Biochemist: An isoleucine in one of the target's loops meets a lysine and a serine of the starting minibinder. The target is a leotiomyceta protein annotated as a Tat pathway signal sequence, possibly just one domain of it.

The target reads: MLSAPAQSAVEYKPIVYSSGFGIEKSPFQGPPSDENNELWSDLYNFGITRLSTDEARPLENKTLPLPDQEGGYIVQLSVFHQLHCLNLVRRGLYGEVDFSNIDDLLGIEHLDHCIDTIRQGIMCHSDVTPLTFARQDKTGPMKAVAEVVHSCRNFERVQLWALKRRVKENFDRMAVVDNDPLGWGSYQYVP

The starting binder reads: MIIKIKLGELSEETKKIMIEILEALIEIVEEELEENKKNGDKDDDDLYVLHLNLRKILHAFKWALDKKENDDKAPKSTTLVIDDDGVRVEQER

Co-folded model of the target and the binder:
């Protein structure tokens, strides 16, 4: 069983999905605009999280300590990374791909990474909710109905947990902490 | 406590008034957040959350009012749900 500090925020509730068509379109849909870009960004823009030493100690994977006076260890919850990636793919869908600049955000290589990250997340959680079939009229064909009840994590609780732990100020990303409690200050991923 | 507001059941006049109120509240919250930042007050989590929730509500009202983005019954299917955990927008039949 892997350690997840945010597990204490996890609870499940029933949510009925909307179809995303016609009268069930949501404010998250449509061509990118200042308003819907803000709506998407607000889902995850606090996604850099500070863990205490006690929260970090049982982590399966090491992470780096923060170099500020408060200390602790930096993580990002995977759901916020996935939402960030999905928003970038959305913008790319509407033609905001930058083929001339291998930028971190809208460059094709980063968008390709974003698609694969979302695929992994979907497979990792493997939603087993049975989508049902119905007829629109008595003689019509069976059609899938995606607007069914799903058992979902309460996203707002996870969001609040992370928001309260957000790293509020810039820090020197080049700083090396050599006296952190776990001895992780020089951790380097080696493939 | 759960509050559910079906935005399509509100008149266009009511939605416009709510948008003006929300914009004013958001401006006040933004000014307070900026003042706290200047004074070095870093314990603004509740105010930060309020700001995010007010923006969610504002966007939902604007969406429900925008006739260009809505088909026949789209505004009637948008519901704001407010509970102990925050604000979310649902599309319901």
């Amino acid at each position: 069983m892997l350690s997840a500090p945010a597990q204490s925020a996890v609870e499940y509730k029933p949510i009925v999905y909307s179809s995303g068509f016609g009268i069930e379109k949501s404010p998250f849909q449509g061509p990118p605009s200042d308003e819907n870009n803000e709506l998407w960004s607000d889902l995850y823009n606090f996604g850099i999280t500070r863990l205490s030493t006690d929260e970090a100690r049982p982590l399966e994977n090491k992470t780096l300590p923060l170099p500020d006076q408060e200390g602790g260890y930096i993580v990002q919850l995977s759901v916020f990374h996935q939402l960030h990636c999905l928003n970038l793919v959305r913008r790319g869908l509407y033609g905001e791909v930058d083929f001339s600049n291998i930028d971190d955000l809208l460059g094709i290589e980063h968008l390709d990474h974003c698609i694969d990250t979302i695929r992994q997340g979907i497979m990792c959680h493997s939603d087993v909710t049975p989508l049902t079939f119905a007829r629109q009229d008595k003689t019509g064909p069976m059609k899938a109905v995606a607007e069914v009840v799903h058992s979902c994590r309460n996203f707002e609780r996870v969001q609040l947990w992370a928001l309260k732990r957000r790293v509020k100020e810039n820090f020197d990303r080049m700083a090396v902490v050599d006296n952190d409690p776990l001895g992780w200050g020089s951790y380097q991923y080696v493939p | 406590m759960i509050i559910k507001i079906k935005l399509g059941e509100l008149s266009e006049e009511t939605k416009k008034i709510m948008i003006e109120i929300l914009e004013a509240l958001i401006e006040i919250v933004e000014e307070e957040l900026e003042e706290n930042k200047k004074n070095g007050d870093k314990d603004d989590d509740d105010l930060y959350v309020l700001h995010l929730n007010l923006r969610k509500i504002l966007h939902a009202f604007k969406w429900a009012l925008d006739k260009k983005e809505n088909d026949d019954k789209a505004p009637k299917s948008t519901t704001l749900v407010i509970d102990d955990d925050g604000v979310r927008v649902e599309q319901e039949r």

Structural biologist: Every structure and outcome here comes from a prediction model, with no assay behind it. Each variant is compared with the working design, the best so far.

Biochemist: What does L to H at position 52, in the binder's helix 2, do?

Structural biologist: The leucine rests against target D42. With histidine, predicted binding is stronger, and this becomes the working design. H52 lies against target L163, while binder K56 and H59 gain hydrogen bonds to target Q159 and E35. A polar ring may settle the helix better beside this acidic patch.

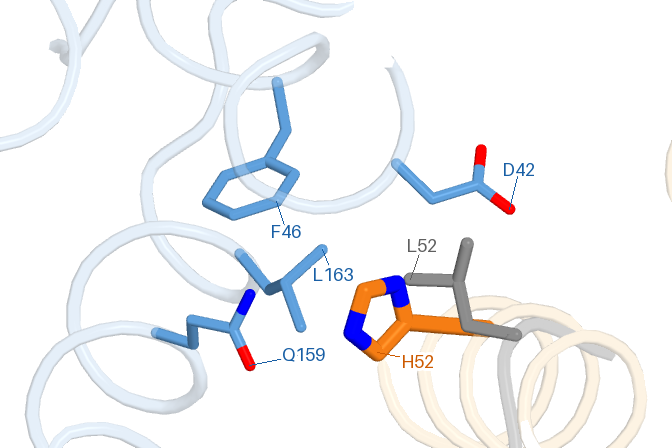
L to H at position 52 near target D42 and L163, with the old side chain gray, the new orange and the target blue. Each close-up shows one of several predicted models, with close polar atoms joined by dashes; the text goes by what most predictions agree on, which may be fewer bonds.

Biochemist: And T to Y at position 78 with Q to F at position 91, both in strands?

Structural biologist: T78 has no steady partner, and Q91 only grazes target S18 and I23 through P27. The predicted effect is positive, so both carry forward. Y78 covers target E24 through S26, hydrogen-bonding to S18 and the loop's backbone; F91 covers target V16 through S18 and E24. The rings probably fill underused space, though their contributions cannot be separated.

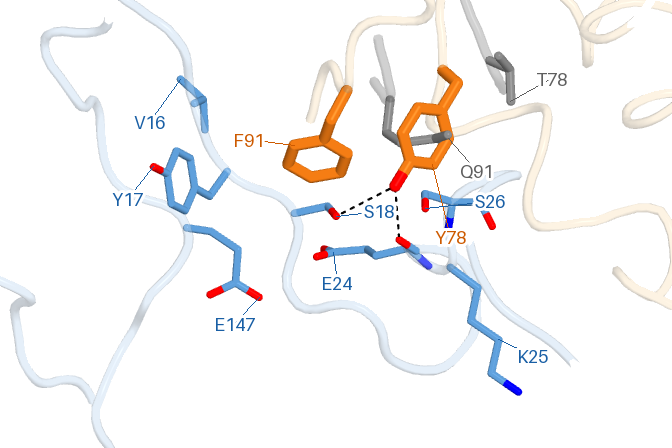
T to Y at position 78 and Q to F at position 91, by target V16 through S18 and E24 through S26.

Biochemist: What about K to L at position 15 with K to T at position 42?

Structural biologist: K15, in helix 1, has no steady target contact; K42, in a loop, makes a backbone hydrogen bond to target K168. This variant is predicted to bind more tightly and becomes the working design. Both positions keep their roles, so the contacts don't explain the gain.

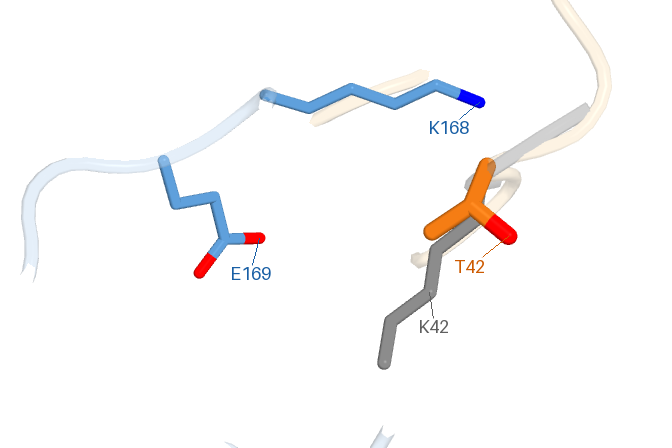
K to T at position 42, near target K168 and E169.

Biochemist: S to K at position 77, in helix 3?

Structural biologist: The serine hydrogen-bonds to the backbone of target I23. Predicted binding is much weaker. Lysine finds no steady partner, and neighboring binder Y78 loses its hydrogen bonds, suggesting a long side chain unsettles this region.

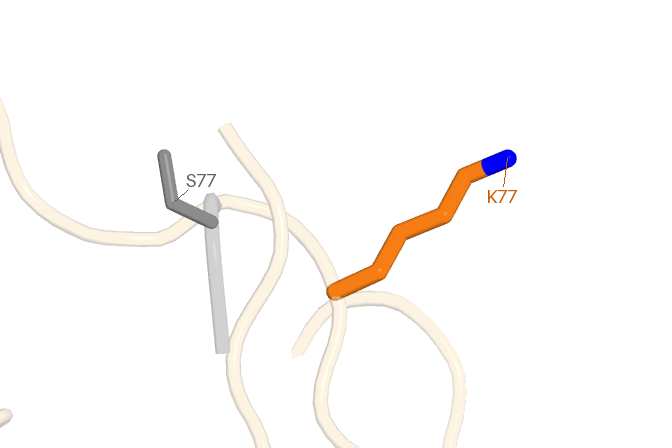
S to K at position 77, old binder overlaid on the new pose, with no target residue close enough to draw.

Biochemist: How does D to Y at position 85 fare?

Structural biologist: This loop aspartate hydrogen-bonds to target N154 and touches R157, near the like-charged E11. The predicted effect is strongly negative. Tyrosine reaches target E156, R157 and L160, but the N154 bond goes, as do binder K56's bond to Q159 and Y78's to S18. Its bulk may displace the binder.

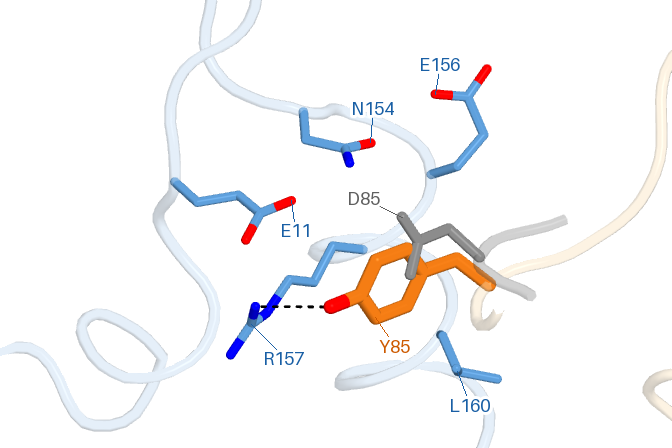
D to Y at position 85, among target N154, E156, R157 and L160.

Biochemist: And S to Y at position 77?

Structural biologist: Again this replaces the serine bonded to target I23. The variant is predicted to bind far more weakly. Tyrosine, like lysine, makes no lasting contact, so the position probably needs something small.

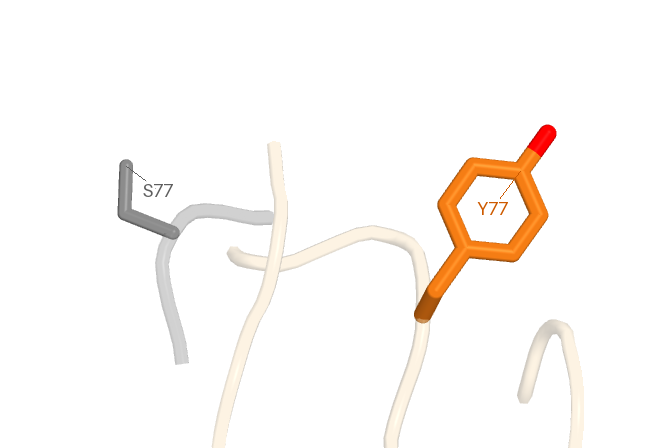
S to Y at position 77, old binder overlaid on the new pose, with no target residue within drawing range.

Biochemist: Y to D at position 48 with A to E at position 74?

Structural biologist: Y48, in helix 2, lies against target L163 and R166; A74, in helix 3, touches target I23. Predicted binding is much weaker. D48 forms salt bridges with target R166 and K168, but binder D44 and D45 lose theirs to R166, and E74 only brushes I23. The acids may be competing, or glutamate may suit I23 poorly.

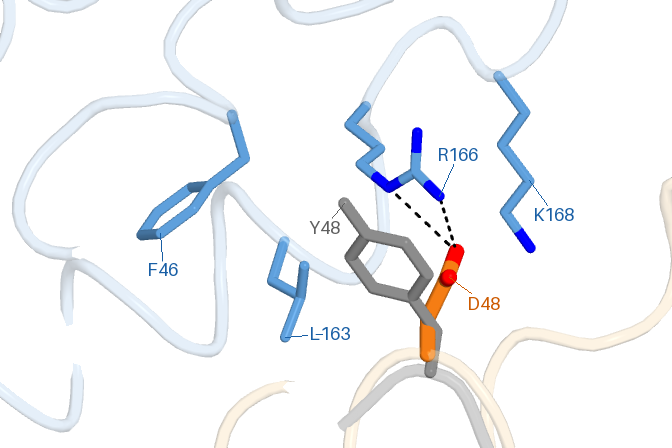
Y to D at position 48, near target L163, R166 and K168.

Biochemist: What happens with F to H at position 91?

Structural biologist: The phenylalanine covers target V16 through S18 and E24. Predicted binding is about the same, and F91 stays. Histidine gives up V16 but hydrogen-bonds to E24 and the Y17 backbone, plausibly an even trade.

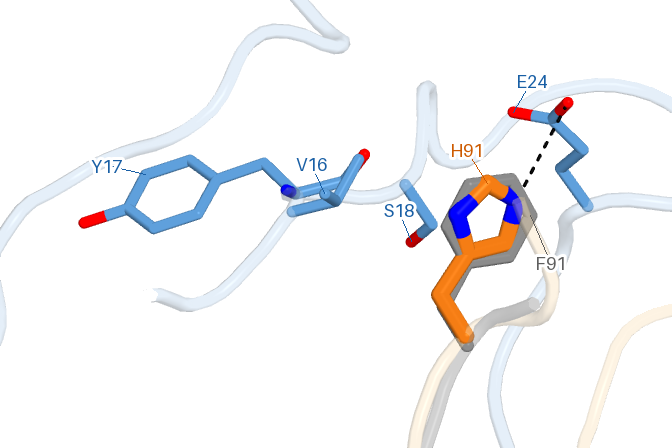
F to H at position 91, by target V16, Y17, S18 and E24.

Biochemist: R to N at position 55 with Y to N at position 78?

Structural biologist: R55, in helix 2, forms salt bridges with target E38 and D42, and Y78 holds target S18 and E24 through S26. The predicted effect is negative and large. N55 hardly reaches the acids and N78 has no steady partner, so both look too short.

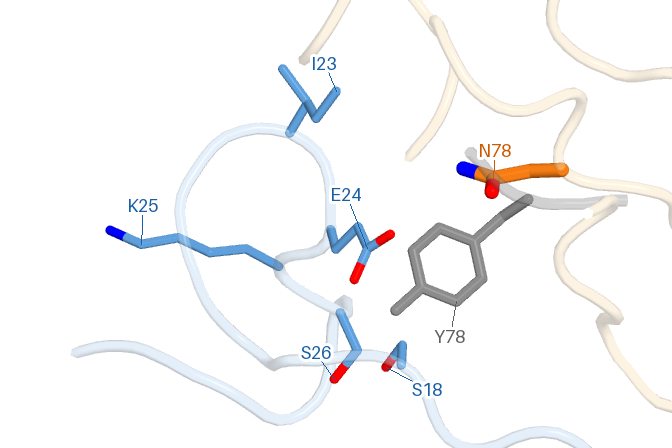
Y to N at position 78, near target S18 and I23 through S26.

Biochemist: And H to Y at position 52 with F to W at position 91?

Structural biologist: In the working design, H52 touches target F46 and L163, while F91 covers target V16 through S18 and E24. This pair is predicted to bind more weakly. Y52 adds hydrogen bonds to target Q159 and the D42 backbone, and W91 keeps the same partners, so the contacts leave the decline unexplained.

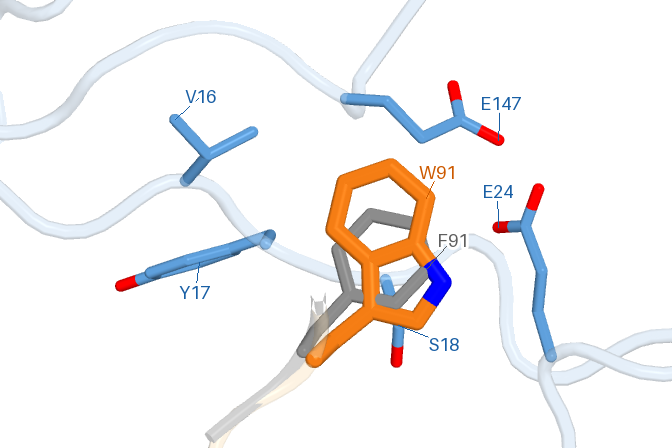
F to W at position 91, by target V16, Y17, S18 and E24.

Biochemist: Y to L at position 48 with K to A at position 62?

Structural biologist: Y48 leans on target L163 and R166; K62, in helix 2, pairs with target E35. Predicted binding is weaker. Leucine trades L163 for K168, alanine cannot keep the salt bridge, and binder D44 and D45 lose theirs to R166. Either mutation could be responsible.

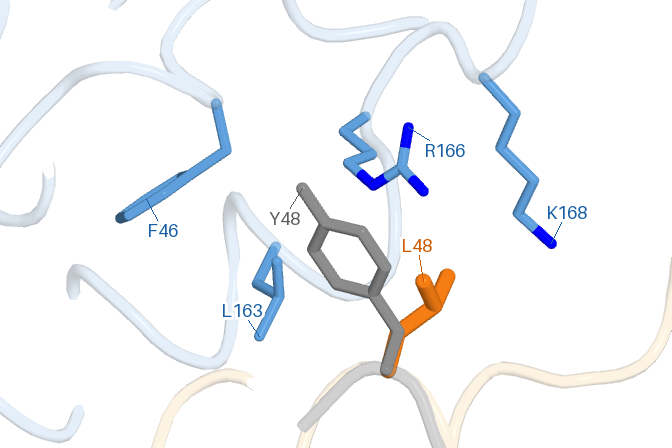
Y to L at position 48, near target L163, R166 and K168.

Biochemist: What of Y to M at position 48 with R to P at position 88?

Structural biologist: Y48 meets target L163 and R166, and R88, in strand 3, touches target E156 near the like-charged K13. The predicted effect is sharply negative. Methionine retains only R166, proline scarcely meets E156, and the binder shifts. Proline may distort the strand, though the lost ring could also matter.

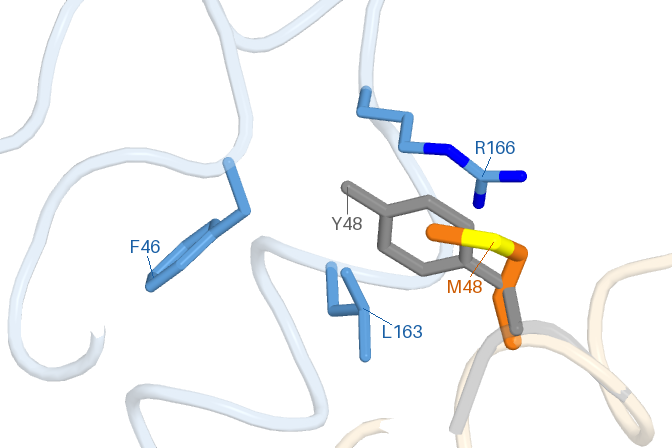
Y to M at position 48, near target F46, L163 and R166.

Biochemist: R to L at position 55 on its own?

Structural biologist: The arginine bridges target E38 and D42. With leucine, predicted binding is weaker. It makes only glancing contact with them, suggesting that this spot needs reach and positive charge.

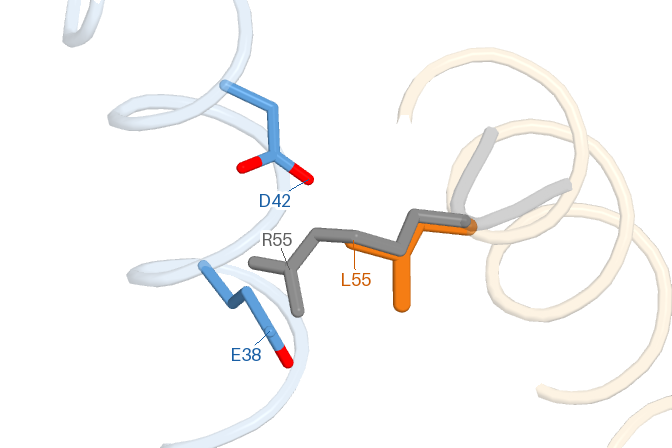
R to L at position 55, facing target E38 and D42.

Biochemist: K to A at position 73, in helix 3?

Structural biologist: The lysine lies against target I23. The variant is predicted to bind much more weakly. Alanine still touches I23, yet binder H52, K56 and Y78 lose contacts with target F46, Q159 and S18, respectively. The long side chain may help seat the whole binder.

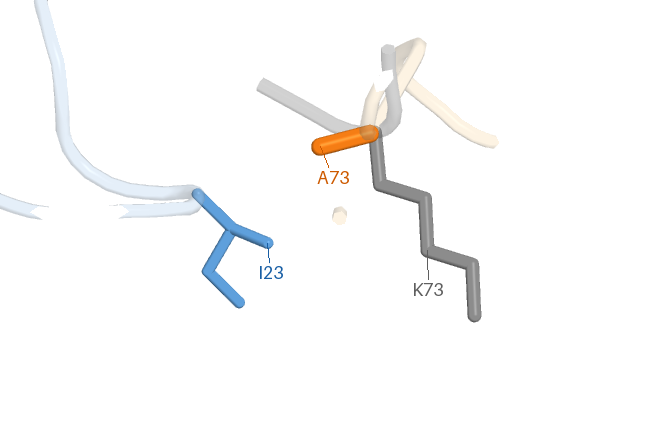
K to A at position 73, beside target I23.

Biochemist: And K to H at position 56?

Structural biologist: This helix 2 lysine hydrogen-bonds to target Q159. Predicted binding is far weaker. Histidine only skims Q159 and D42, probably lacking the reach, and it is mostly uncharged beside that acid.

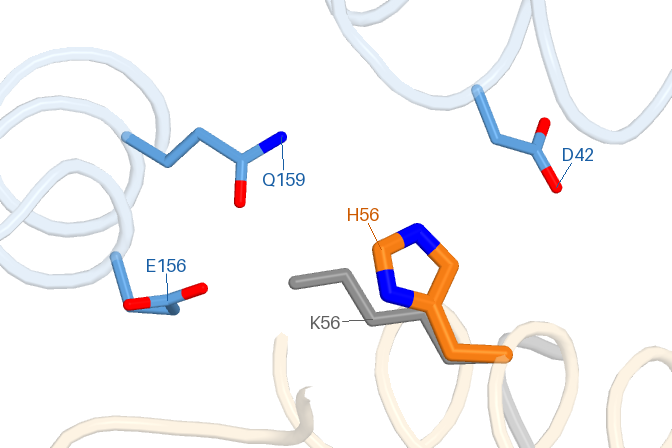
K to H at position 56, near target D42, E156 and Q159.

Biochemist: Y to L at position 78 with F to G at position 91?

Structural biologist: Together these rings cover target V16 through S18 and E24 through S26. The predicted effect is strongly negative. Leucine keeps only S26 and glycine makes almost no contact, presumably leaving that surface bare.

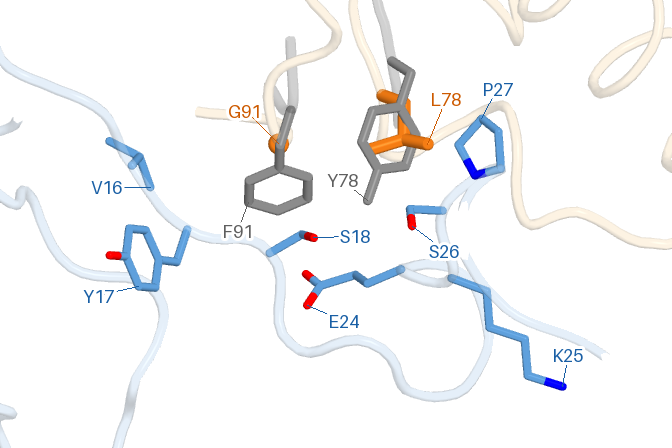
Y to L at position 78 and F to G at position 91, by target V16 through S18 and E24 through P27.

Biochemist: How about R to L at position 55 with D to L at position 85?

Structural biologist: R55 pairs with target E38 and D42, while D85 meets target N154 and R157. Predicted binding is much weaker. The binder has no reliable placement, so new contacts cannot be read; losing polar anchors in separate patches is a plausible cause.

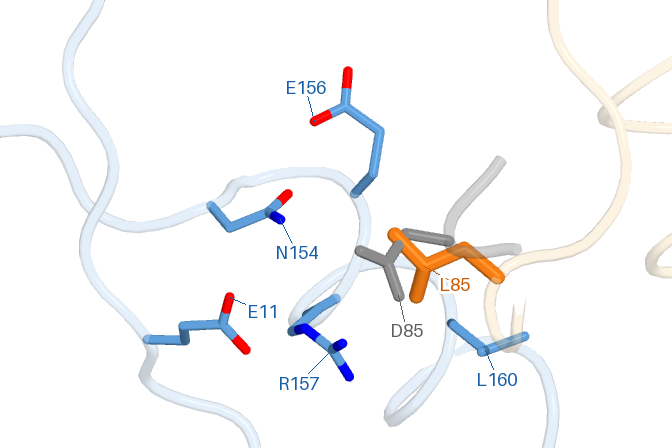
D to L at position 85, near target E11, N154 and R157.

Biochemist: Y to H at position 48 with R to M at position 93?

Structural biologist: Y48 touches target L163 and R166, and the terminal R93 hydrogen-bonds to the backbone of target E147. This variant is predicted to bind far more weakly. Its placement is too uncertain to show contacts or blame either mutation.

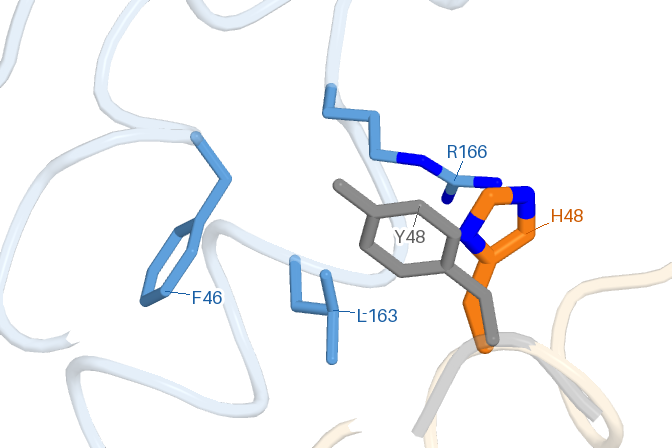
Y to H at position 48, near target F46, L163 and R166.

Biochemist: Which design comes out best overall?

Structural biologist: The one carrying L15, T42, H52, Y78 and F91. Its predicted binding is much stronger than the starting design's, with a confidently modelled interface.

Its sequence is: MIIKIKLGELSEETLKIMIEILEALIEIVEEELEENKKNGDTDDDDLYVLHHNLRKILHAFKWALDKKENDDKAPKSYTLVIDDDGVRVEFER

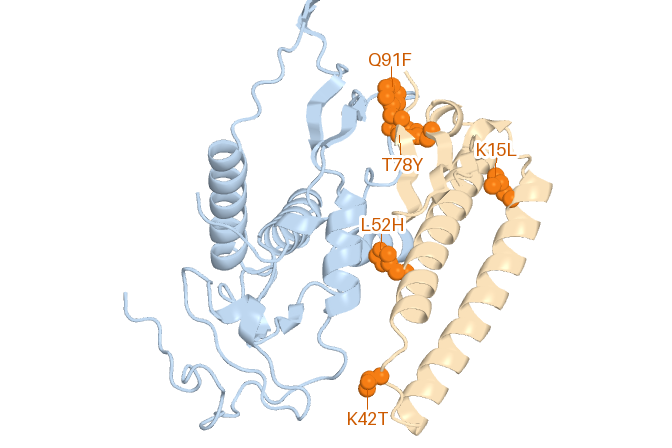
The final complex, target pale blue and binder pale orange, with side chains that differ from the start as orange spheres.

Biochemist: So what does this target want from a binder?

Structural biologist: The predictions favor long, positive side chains at binder positions 55 and 56, facing target E38, D42 and Q159, with histidine at 52 against target L163. Target V16 through S18 and E24 through S26 suit rings: tyrosine at binder 78, phenylalanine or histidine at 91. Binder K73 and a small serine at 77 hold target I23, and D85 suits target N154. Binder Y48, beside target L163 and R166, looks worth keeping, though it is only replaced in paired mutations.

The predictions disfavor bulk at 77 or 85 and shorter side chains at 55, 56 or 73. They also warn against adding contacts at one position while established ones slip elsewhere.